The target was a DUF2867 domain-containing protein from Alphaproteobacteria, and the sequence used may represent a single domain of it.

Target sequence: MLIDKYIPSFQFSEQHSLEINAQASNVLRAAINYQPDNDSIIRAAIVIREFPNKFIDHIKRNSFPVKRPFSLRNFILLDHLEDHEVVFGLAGRFWQADYGQVLLQDRKDFMRFNDHGAAKLALNFSVERLGNNRTRLATETRVCCLDVEANRKFTPYWYLIRPVSGLIRRRMLATIGRMAMVS

The site spanned helices, strands and loops, and combined hydrophobic side chains with polar and charged ones, many of them basic. The binder was a nanobody (VHH).

Starting sequence: QVQLVESGGGLVQAGGSLRLSCAASGRDSLLAIMAWFRQAPGKEREFVAAVRLLGFRTYADSVKGRFTISRDNAKNTVFLQMNSLKPEDTAVYYCAATNNFGFSAEEDYYSYWGQGTQVTVSS

A model of the two together, with the target as the first chain:
């Protein structure tokens, strides 16, 4: 798996899969072209999650807004194996109100990132041919906390968000599947 | 660090065609999205077209049906075929690229920019 190249060691992971009646190349293409910002339920979940951040910004002495709201658009492309797998990356302090966002431009920024108290995240989409126009689409998220402090802070956050994260990922795969079947 | 270099700009009569190209050079990195923007004199820079790594192409309404974007992933090169050119298409055309996952027509999402190439359409 390409994801092993980017996060070979991790403390947290989440995996989901869906069987889709489409060719593997069409499924992976749909996954690469997926636009989460167009999904009304995912957008609603993001708005609800960010409401406390906007309230905190209003109260802060400097009254500065959150500089970069969380968005799946902040993932960067790390790697791609044609007709098999695509890998995206993100870094930050995801348990913080503003996610402690780190702006990465490329794969090398991701690999070099080693800030204390922070974490790296990789997300893949992979496809497996099942035969006769059927494909298994899988997604794996891996989180590597870069030190003990990050692990301690991320752990309660991880377990708090797991039910919502699971629902969002299953909806994401279903949407990608529909995109792949209409091509 | 990625550098983008545009070519193919010039002067053309209305109704004519031009093909712009933009080569990405530098380190061996995949670019998730390559795009073209343009800026006419006295106007803000505006989105023209984008193409993702394996595909979906997006066009501004003002150029749909006339412009075609394509990319060669092996060479990290994007092309803009501009047909049926109008004087209103006169602008500096900028190549842009990003590794960000989601598409955006907003220039803030693009990490890499070329210096631009002039396209002038005479009537």
């Amino acid at each position: 798996m390409l994801i092993d190249k980017y996060i070979p060691s991790f403390q947290f992971s989440e995996q989901h899969s869906l069987e889709i009646n489409a060719q593997a190349s069409n499924v992976l293409r749909a996954a690469i072209n997926y636009q989460p910002d167009n999904d009304s339920i995912i957008r609603a979940a993001i708005v609800i999650r960010e409401f406390p951040n906007k309230f905190i910004d209003h109260i802060k002495r400097n009254s500065f807004p959150v500089k970069r709201p969380f968005s799946l658009r902040n993932f960067i492309l790390l790697d791609h194996l044609e007709d098999h797998e695509v890998v995206f990356g993100l870094a930050g302090r995801f348990w913080q109100a503003d996610y402690g966002q780190v702006l990465l431009q490329d794969r090398k920024d991701f690999m070099r990132f080693n800030d204390h108290g922070a974490a790296k995240l990789a997300l893949n989409f992979s496809v497996e041919r099942l035969g006769n126009n059927r494909t298994r689409l899988a997604t794996e998220t891996r989180v590597c906390c870069l030190d003990v402090e990050a692990n301690r802070k991320f752990t309660p956050y991880w377990y708090l968000i797991r039910p919502v994260s699971g629902l969002i990922r299953r909806r994401m795969l279903a949407t990608i599947g529909r995109m792949a079947m209409v091509s | 660090q990625v550098q983008l270099v545009e070519s193919g700009g010039g002067l053309v009569q209305a109704g004519g065609s031009l093909r712009l190209s933009c080569a990405a050079s530098g380190r061996d990195s995949l670019l998730a999205i390559m795009a073209w923007f343009r800026q006419a004199p006295g106007k803000e820079r505006e989105f023209v077209a984008a193409v993702r790594l394996l595909g979906f192409r997006t066009y501004a309404d003002s150029v749909k049906g006339r412009f075609t974007i394509s990319r060669d992933n092996a060479k990290n090169t994007v092309f803009l075929q501009m047909n049926s050119l109008k004087p209103e298409d006169t602008a500096v055309y900028y190549c842009a690229a990003t590794n960000n996952f989601g598409f955006s027509a907003e220039e803030d999402y693009y990490s890499y920019w070329g210096q631009g190439t002039q396209v002038t359409v005479s009537s």

All structures were computed, and every effect described rests on a model's assessment of the interface, not on a measurement. Residues are numbered sequentially along each chain, not by an antibody convention.

In the starting model, the binder's CDR1 loop lay against target Leu77, Asp79 and Lys108, and CDR2 met Arg29, Asn33 and their neighbors. CDR3 paired its backbone with that of target Phe75 and Leu77. Each mutant was made from the working design, the best found up to that point, and compared with it.

The first replacement, F101W, enlarged a CDR3 phenylalanine that rested against target Tyr34, Pro36, Leu72, Phe75 and Phe88. Predicted affinity increased, and the mutant became the working design. Trp101 kept the backbone pairing with Phe75, gave up Pro36, and reached target Leu123, Phe125 and Met172. It also hydrogen-bonded to the target backbone at Ala31 and Ile32. The indole probably filled this hydrophobic pocket more completely while supplying an NH donor that phenylalanine lacks.

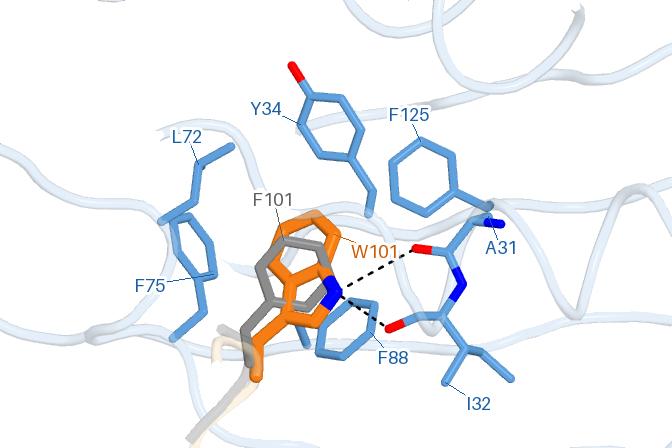
F101W, with the old side chain in gray, the new one in orange, and target residues including Ala31, Ile32, Tyr34, Phe75, Phe88 and Phe125 in blue. In every panel, a dashed line is a polar contact in that particular model; the discussion ignores those that don't recur across predictions.

In CDR2, F56Y added a hydroxyl to a ring that lay against target Asn33. The calculation showed no clear preference, and Phe56 stayed. Tyrosine made the same contact, its hydroxyl apparently finding no useful partner.

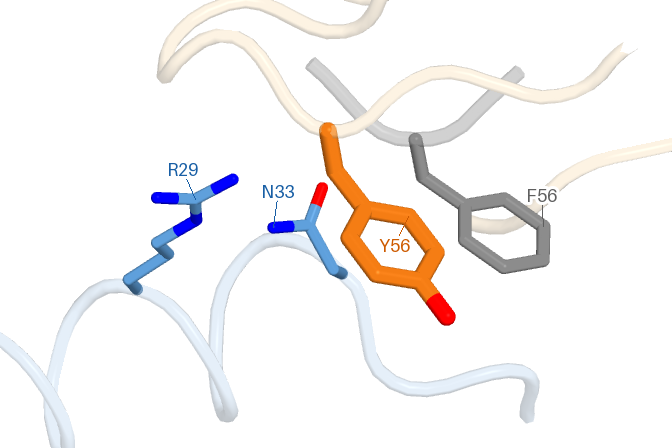
F56Y beside target Arg29 and Asn33.

Y109H altered a CDR3 tyrosine that leaned on target Arg73 and hydrogen-bonded to its backbone. Predicted affinity was essentially unchanged, so the replacement was not kept. Histidine still touched Arg73, although both it and binder Asn100 lacked the earlier bonds to that residue's backbone. Those bonds seemed dispensable here.

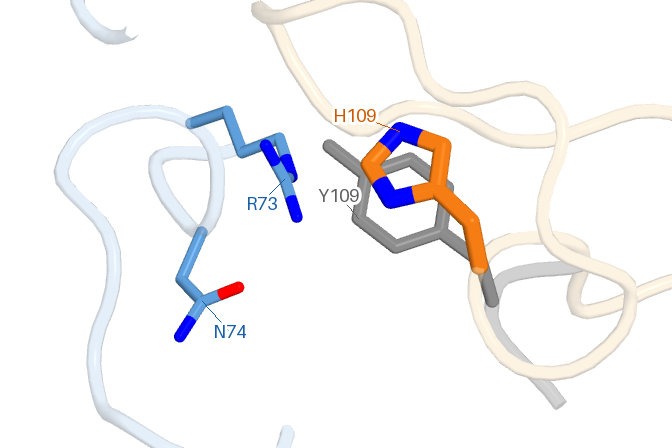
Y109H near target Arg73 and Asn74.

Y109D exchanged the same Arg73-contacting ring for a short acidic side chain. This mutant was neither favored nor disfavored, and Tyr109 remained. Asp109 formed a salt bridge with target Arg73, which may have offset the lost packing and backbone hydrogen bonds.

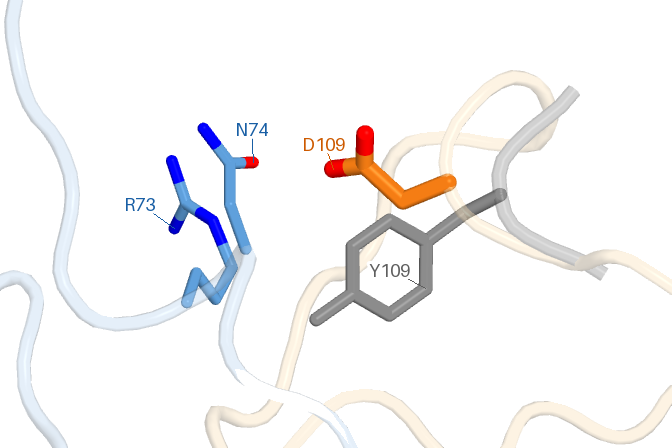
Y109D with target Arg73 and Asn74.

At the end of CDR3, Y112N replaced a tyrosine that only grazed target Gln105 and Asp106. No appreciable change in binding was predicted, and the working design stood. Asn112 made no persistent contact with the target, suggesting that the ring had contributed little.

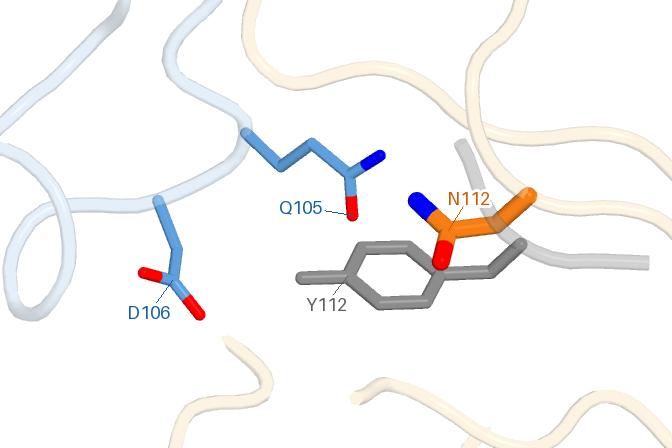
Y112N near target Gln105 and Asp106.

W101M put a flexible side chain in place of the indole that filled the pocket and bonded to target Ala31 and Ile32. The replacement was expected to reduce affinity and was set aside. Methionine preserved the backbone pairing but packed against only target Phe75 and Phe88. Hydrophobicity alone apparently could not substitute for the breadth and hydrogen bonding of tryptophan.

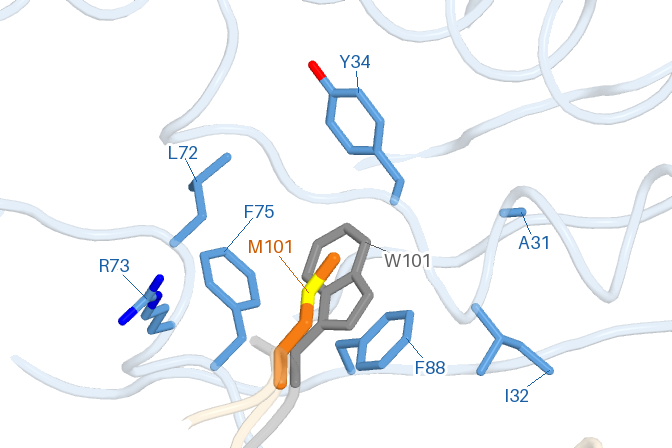
W101M among target Ala31, Ile32, Tyr34, Leu72, Arg73, Phe75 and Phe88.

S111T added a methyl group to a CDR3 serine lying against target Gln105. Predicted affinity held about level, and serine was retained. Threonine maintained the contact, so there seemed to be room for the methyl but little to gain from it.

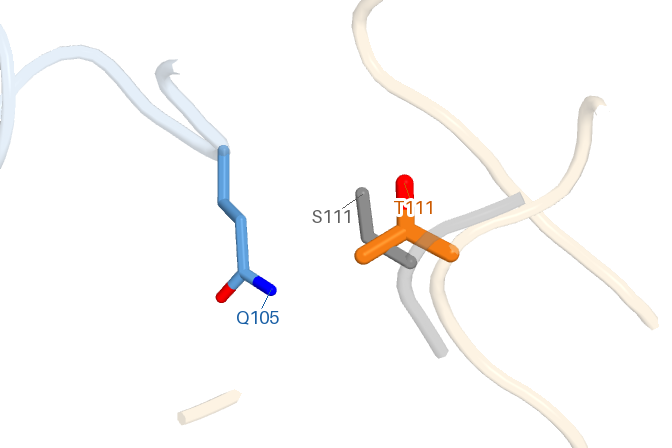
S111T beside target Gln105.

S111E placed a longer, charged residue at the same contact with target Gln105. The calculation disfavored it, and Ser111 stayed. Glutamate scarcely reached Gln105, and hydrogen bonds from binder Asn100 to target Arg73 and from binder Phe103 to target Gln35 disappeared. A side chain larger than serine or threonine may have disturbed the seating of CDR3.

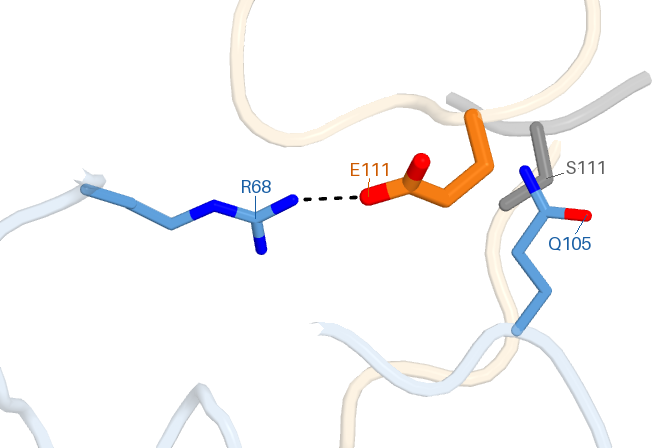
S111E with target Arg68 and Gln105.

F103T removed the ring from a CDR3 residue that used its backbone to hydrogen-bond to target Gln35. The predicted effect on binding was negligible, and the mutant was not adopted. Thr103 only brushed target Gln35, Asp37 and Arg73, while binder Glu106 gained a salt bridge to Arg73. Gains and losses may have balanced, and the ring itself appeared unnecessary.

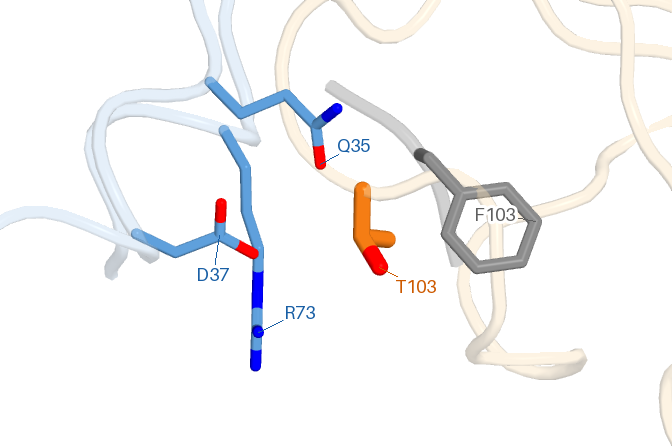
F103T near target Gln35, Asp37 and Arg73.

In CDR1, R27Y replaced an arginine that touched target Lys108 and sat near the positive charges of both Lys108 and Arg112. Predicted affinity hardly moved, so Arg27 remained. Tyrosine settled against target Asp106 instead. Any relief of charge repulsion was perhaps small, or canceled by the loss of the Lys108 contact.

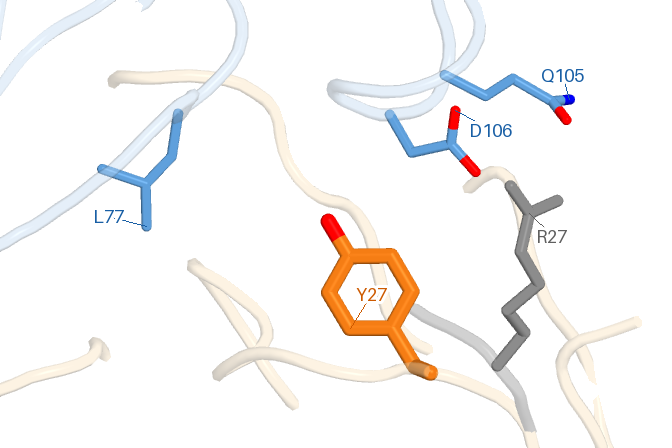
R27Y, with the old binder laid onto the new pose, near target Leu77, Gln105 and Asp106.

F56D introduced a carboxylate where the CDR2 phenyl ring met target Asn33. It was predicted to boost binding and joined F101W in the working design. Asp56 still packed against Asn33, but now also hydrogen-bonded to it and formed a salt bridge with target Arg29, although binder Trp101 lost its bond to target Ile32. This polar, basic patch was probably better matched by an acid than by either aromatic ring.

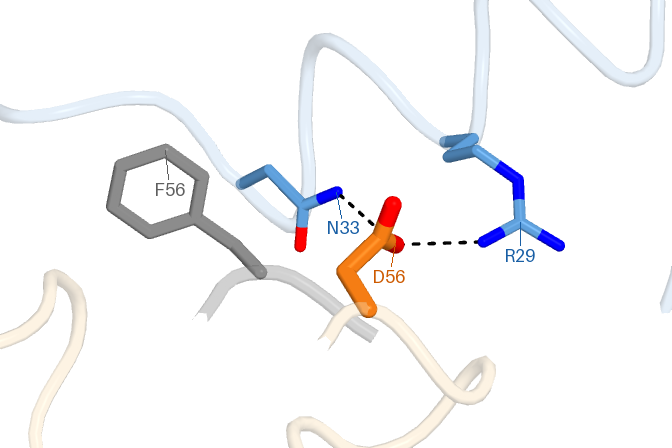
F56D beside target Arg29 and Asn33.

Y109D was then made in this new background, where Tyr109 still lay against target Arg73. Predicted affinity decreased, and tyrosine was kept. This time Asp109 paired with target Arg68 instead of Arg73, and the salt bridge between binder Asp56 and target Arg29 was lost. The two acids may have favored slightly different poses, which would explain how a previously neutral replacement became costly.

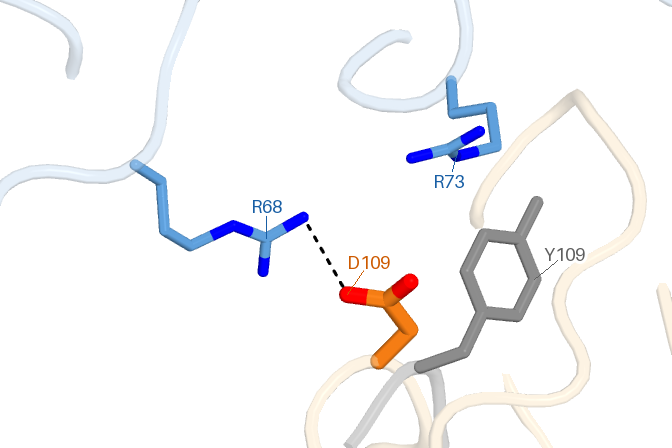
Y109D with target Arg68 and Arg73.

T58E changed a CDR2 threonine that had no persistent target contact. The calculation was indifferent, and Thr58 stayed. Glutamate likewise found no partner, suggesting that negative charge in this loop helped only where it could reach a complementary group.

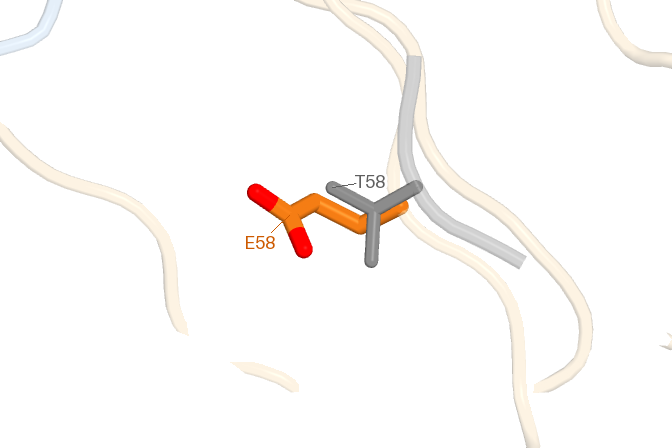
T58E, with no target residue close enough to be drawn.

F103R put a positive charge on the residue whose backbone now hydrogen-bonded to target Gln35 and Arg73. The mutant was strongly disfavored by the calculation and was discarded. Arg103 bonded to target Asn38 but lay close to the like charge of Arg73. Because threonine had been tolerated here earlier, repulsion was a likelier cause than loss of the ring.

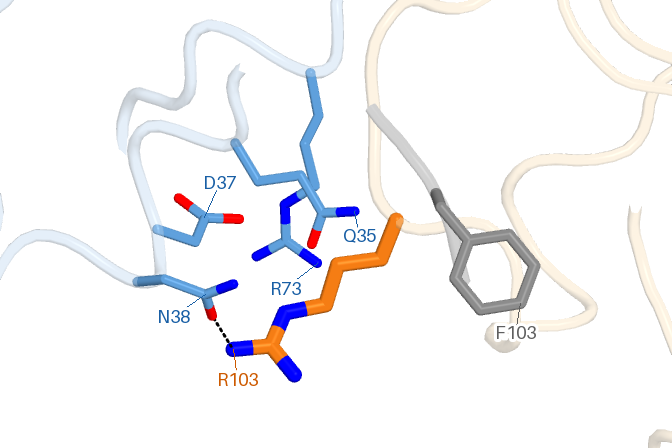
F103R among target Gln35, Asp37, Asn38 and Arg73.

W101I substituted a branched aliphatic residue for the tryptophan that bonded to target Ala31 and extended to Leu123, Phe125 and Met172. Predicted affinity decreased sharply, and Trp101 was retained. Isoleucine kept the backbone pairing and touched target Phe75, Ile76, Leu77 and Phe88, but lost the Ala31 bond and those more distant contacts. Like methionine, it was probably too small for the pocket.

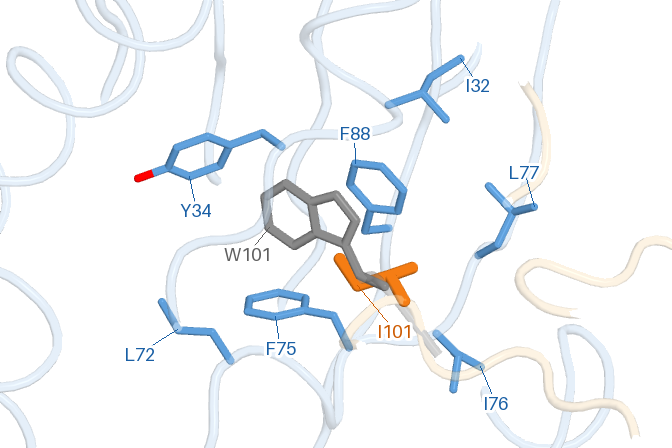
W101I among target Ile32, Tyr34, Leu72, Phe75, Ile76, Leu77 and Phe88.

D108G removed a CDR3 side chain that made no lasting contact with the target. Affinity was expected to stay about the same, and the working design was left alone. Glycine made no contact either, consistent with a position outside the interface.

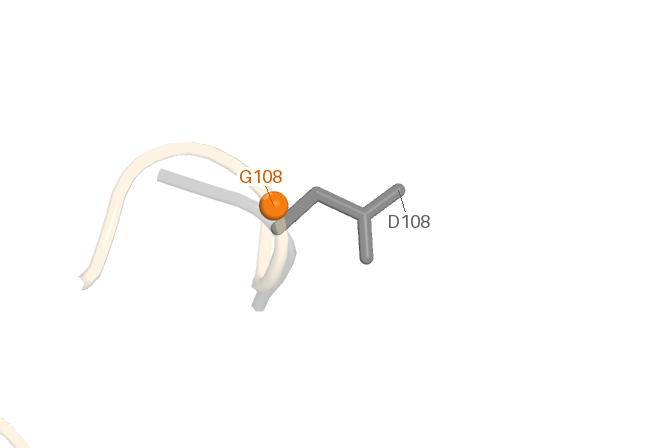
D108G, with no target residue near enough to be shown.

A105S added a hydroxyl to another CDR3 residue without a regular target partner. Little changed in predicted binding, and alanine remained. Serine also failed to engage the target, presumably because no partner lay within its reach.

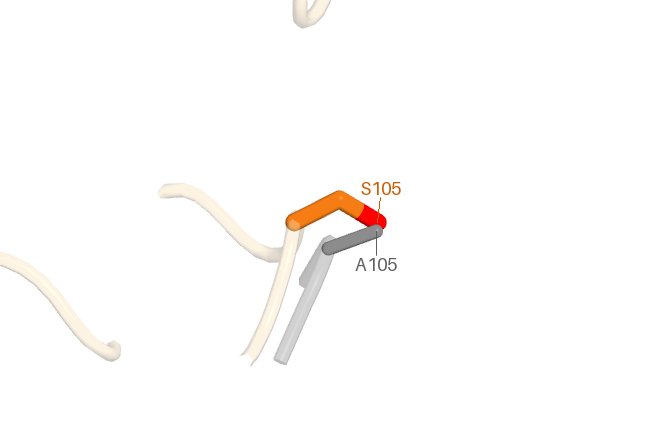
A105S, with no target residue within drawing distance.

Y109L exchanged the ring resting on target Arg73 for an aliphatic side chain. The replacement was predicted to diminish binding and was not kept. Leu109 had no stable contact with the target. Across the variants at this position, those that stayed in touch with Arg73 were tolerated and those that left it were disfavored, suggesting that this contact mattered more than any one chemistry.

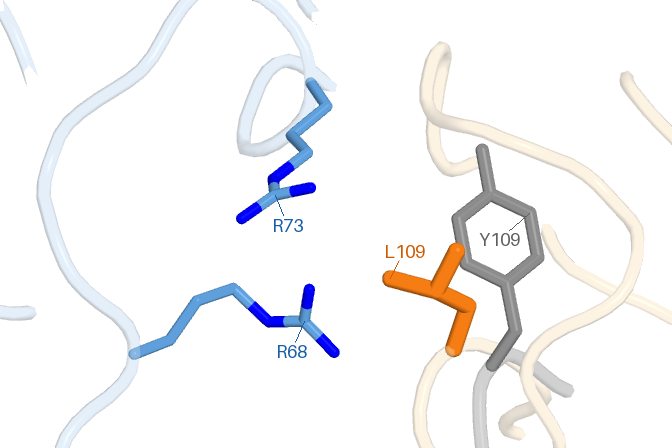
Y109L near target Arg68 and Arg73.

The best design overall was therefore F101W/F56D. The calculation favored it over the starting nanobody by a large margin, although its interface was modeled with only moderate confidence.

Final sequence: QVQLVESGGGLVQAGGSLRLSCAASGRDSLLAIMAWFRQAPGKEREFVAAVRLLGDRTYADSVKGRFTISRDNAKNTVFLQMNSLKPEDTAVYYCAATNNWGFSAEEDYYSYWGQGTQVTVSS

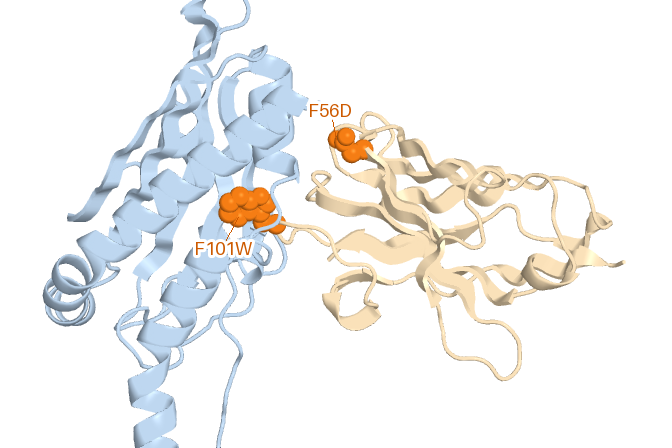
The final complex, with the target in pale blue, the binder in pale orange, and the F101W/F56D side chains as orange spheres.

Taken together, the predictions favored a binder anchored by a large aromatic residue at position 101. Tryptophan served best, filling the pocket lined by target Tyr34, Phe75, Phe88, Leu123, Phe125 and Met172 while hydrogen-bonding to the backbone. At binder position 56 they favored aspartate, which engaged both target Arg29 and Asn33. They also preferred a residue at 109 that stayed in contact with target Arg73, and a small neutral one at 111 against target Gln105. The backbone pairing of CDR3 and the packing of binder Leu30, Ala32, Leu53 and Leu54 were present in both the starting and final models, but their contributions were not tested.

The predictions argued against smaller aliphatic residues at binder position 101, a positive charge at 103 beside target Arg73, glutamate at 111, and replacements at 109 that gave up Arg73. Changes at binder positions with little or no target contact, such as 58, 105, 108 and 112, offered no predicted gain.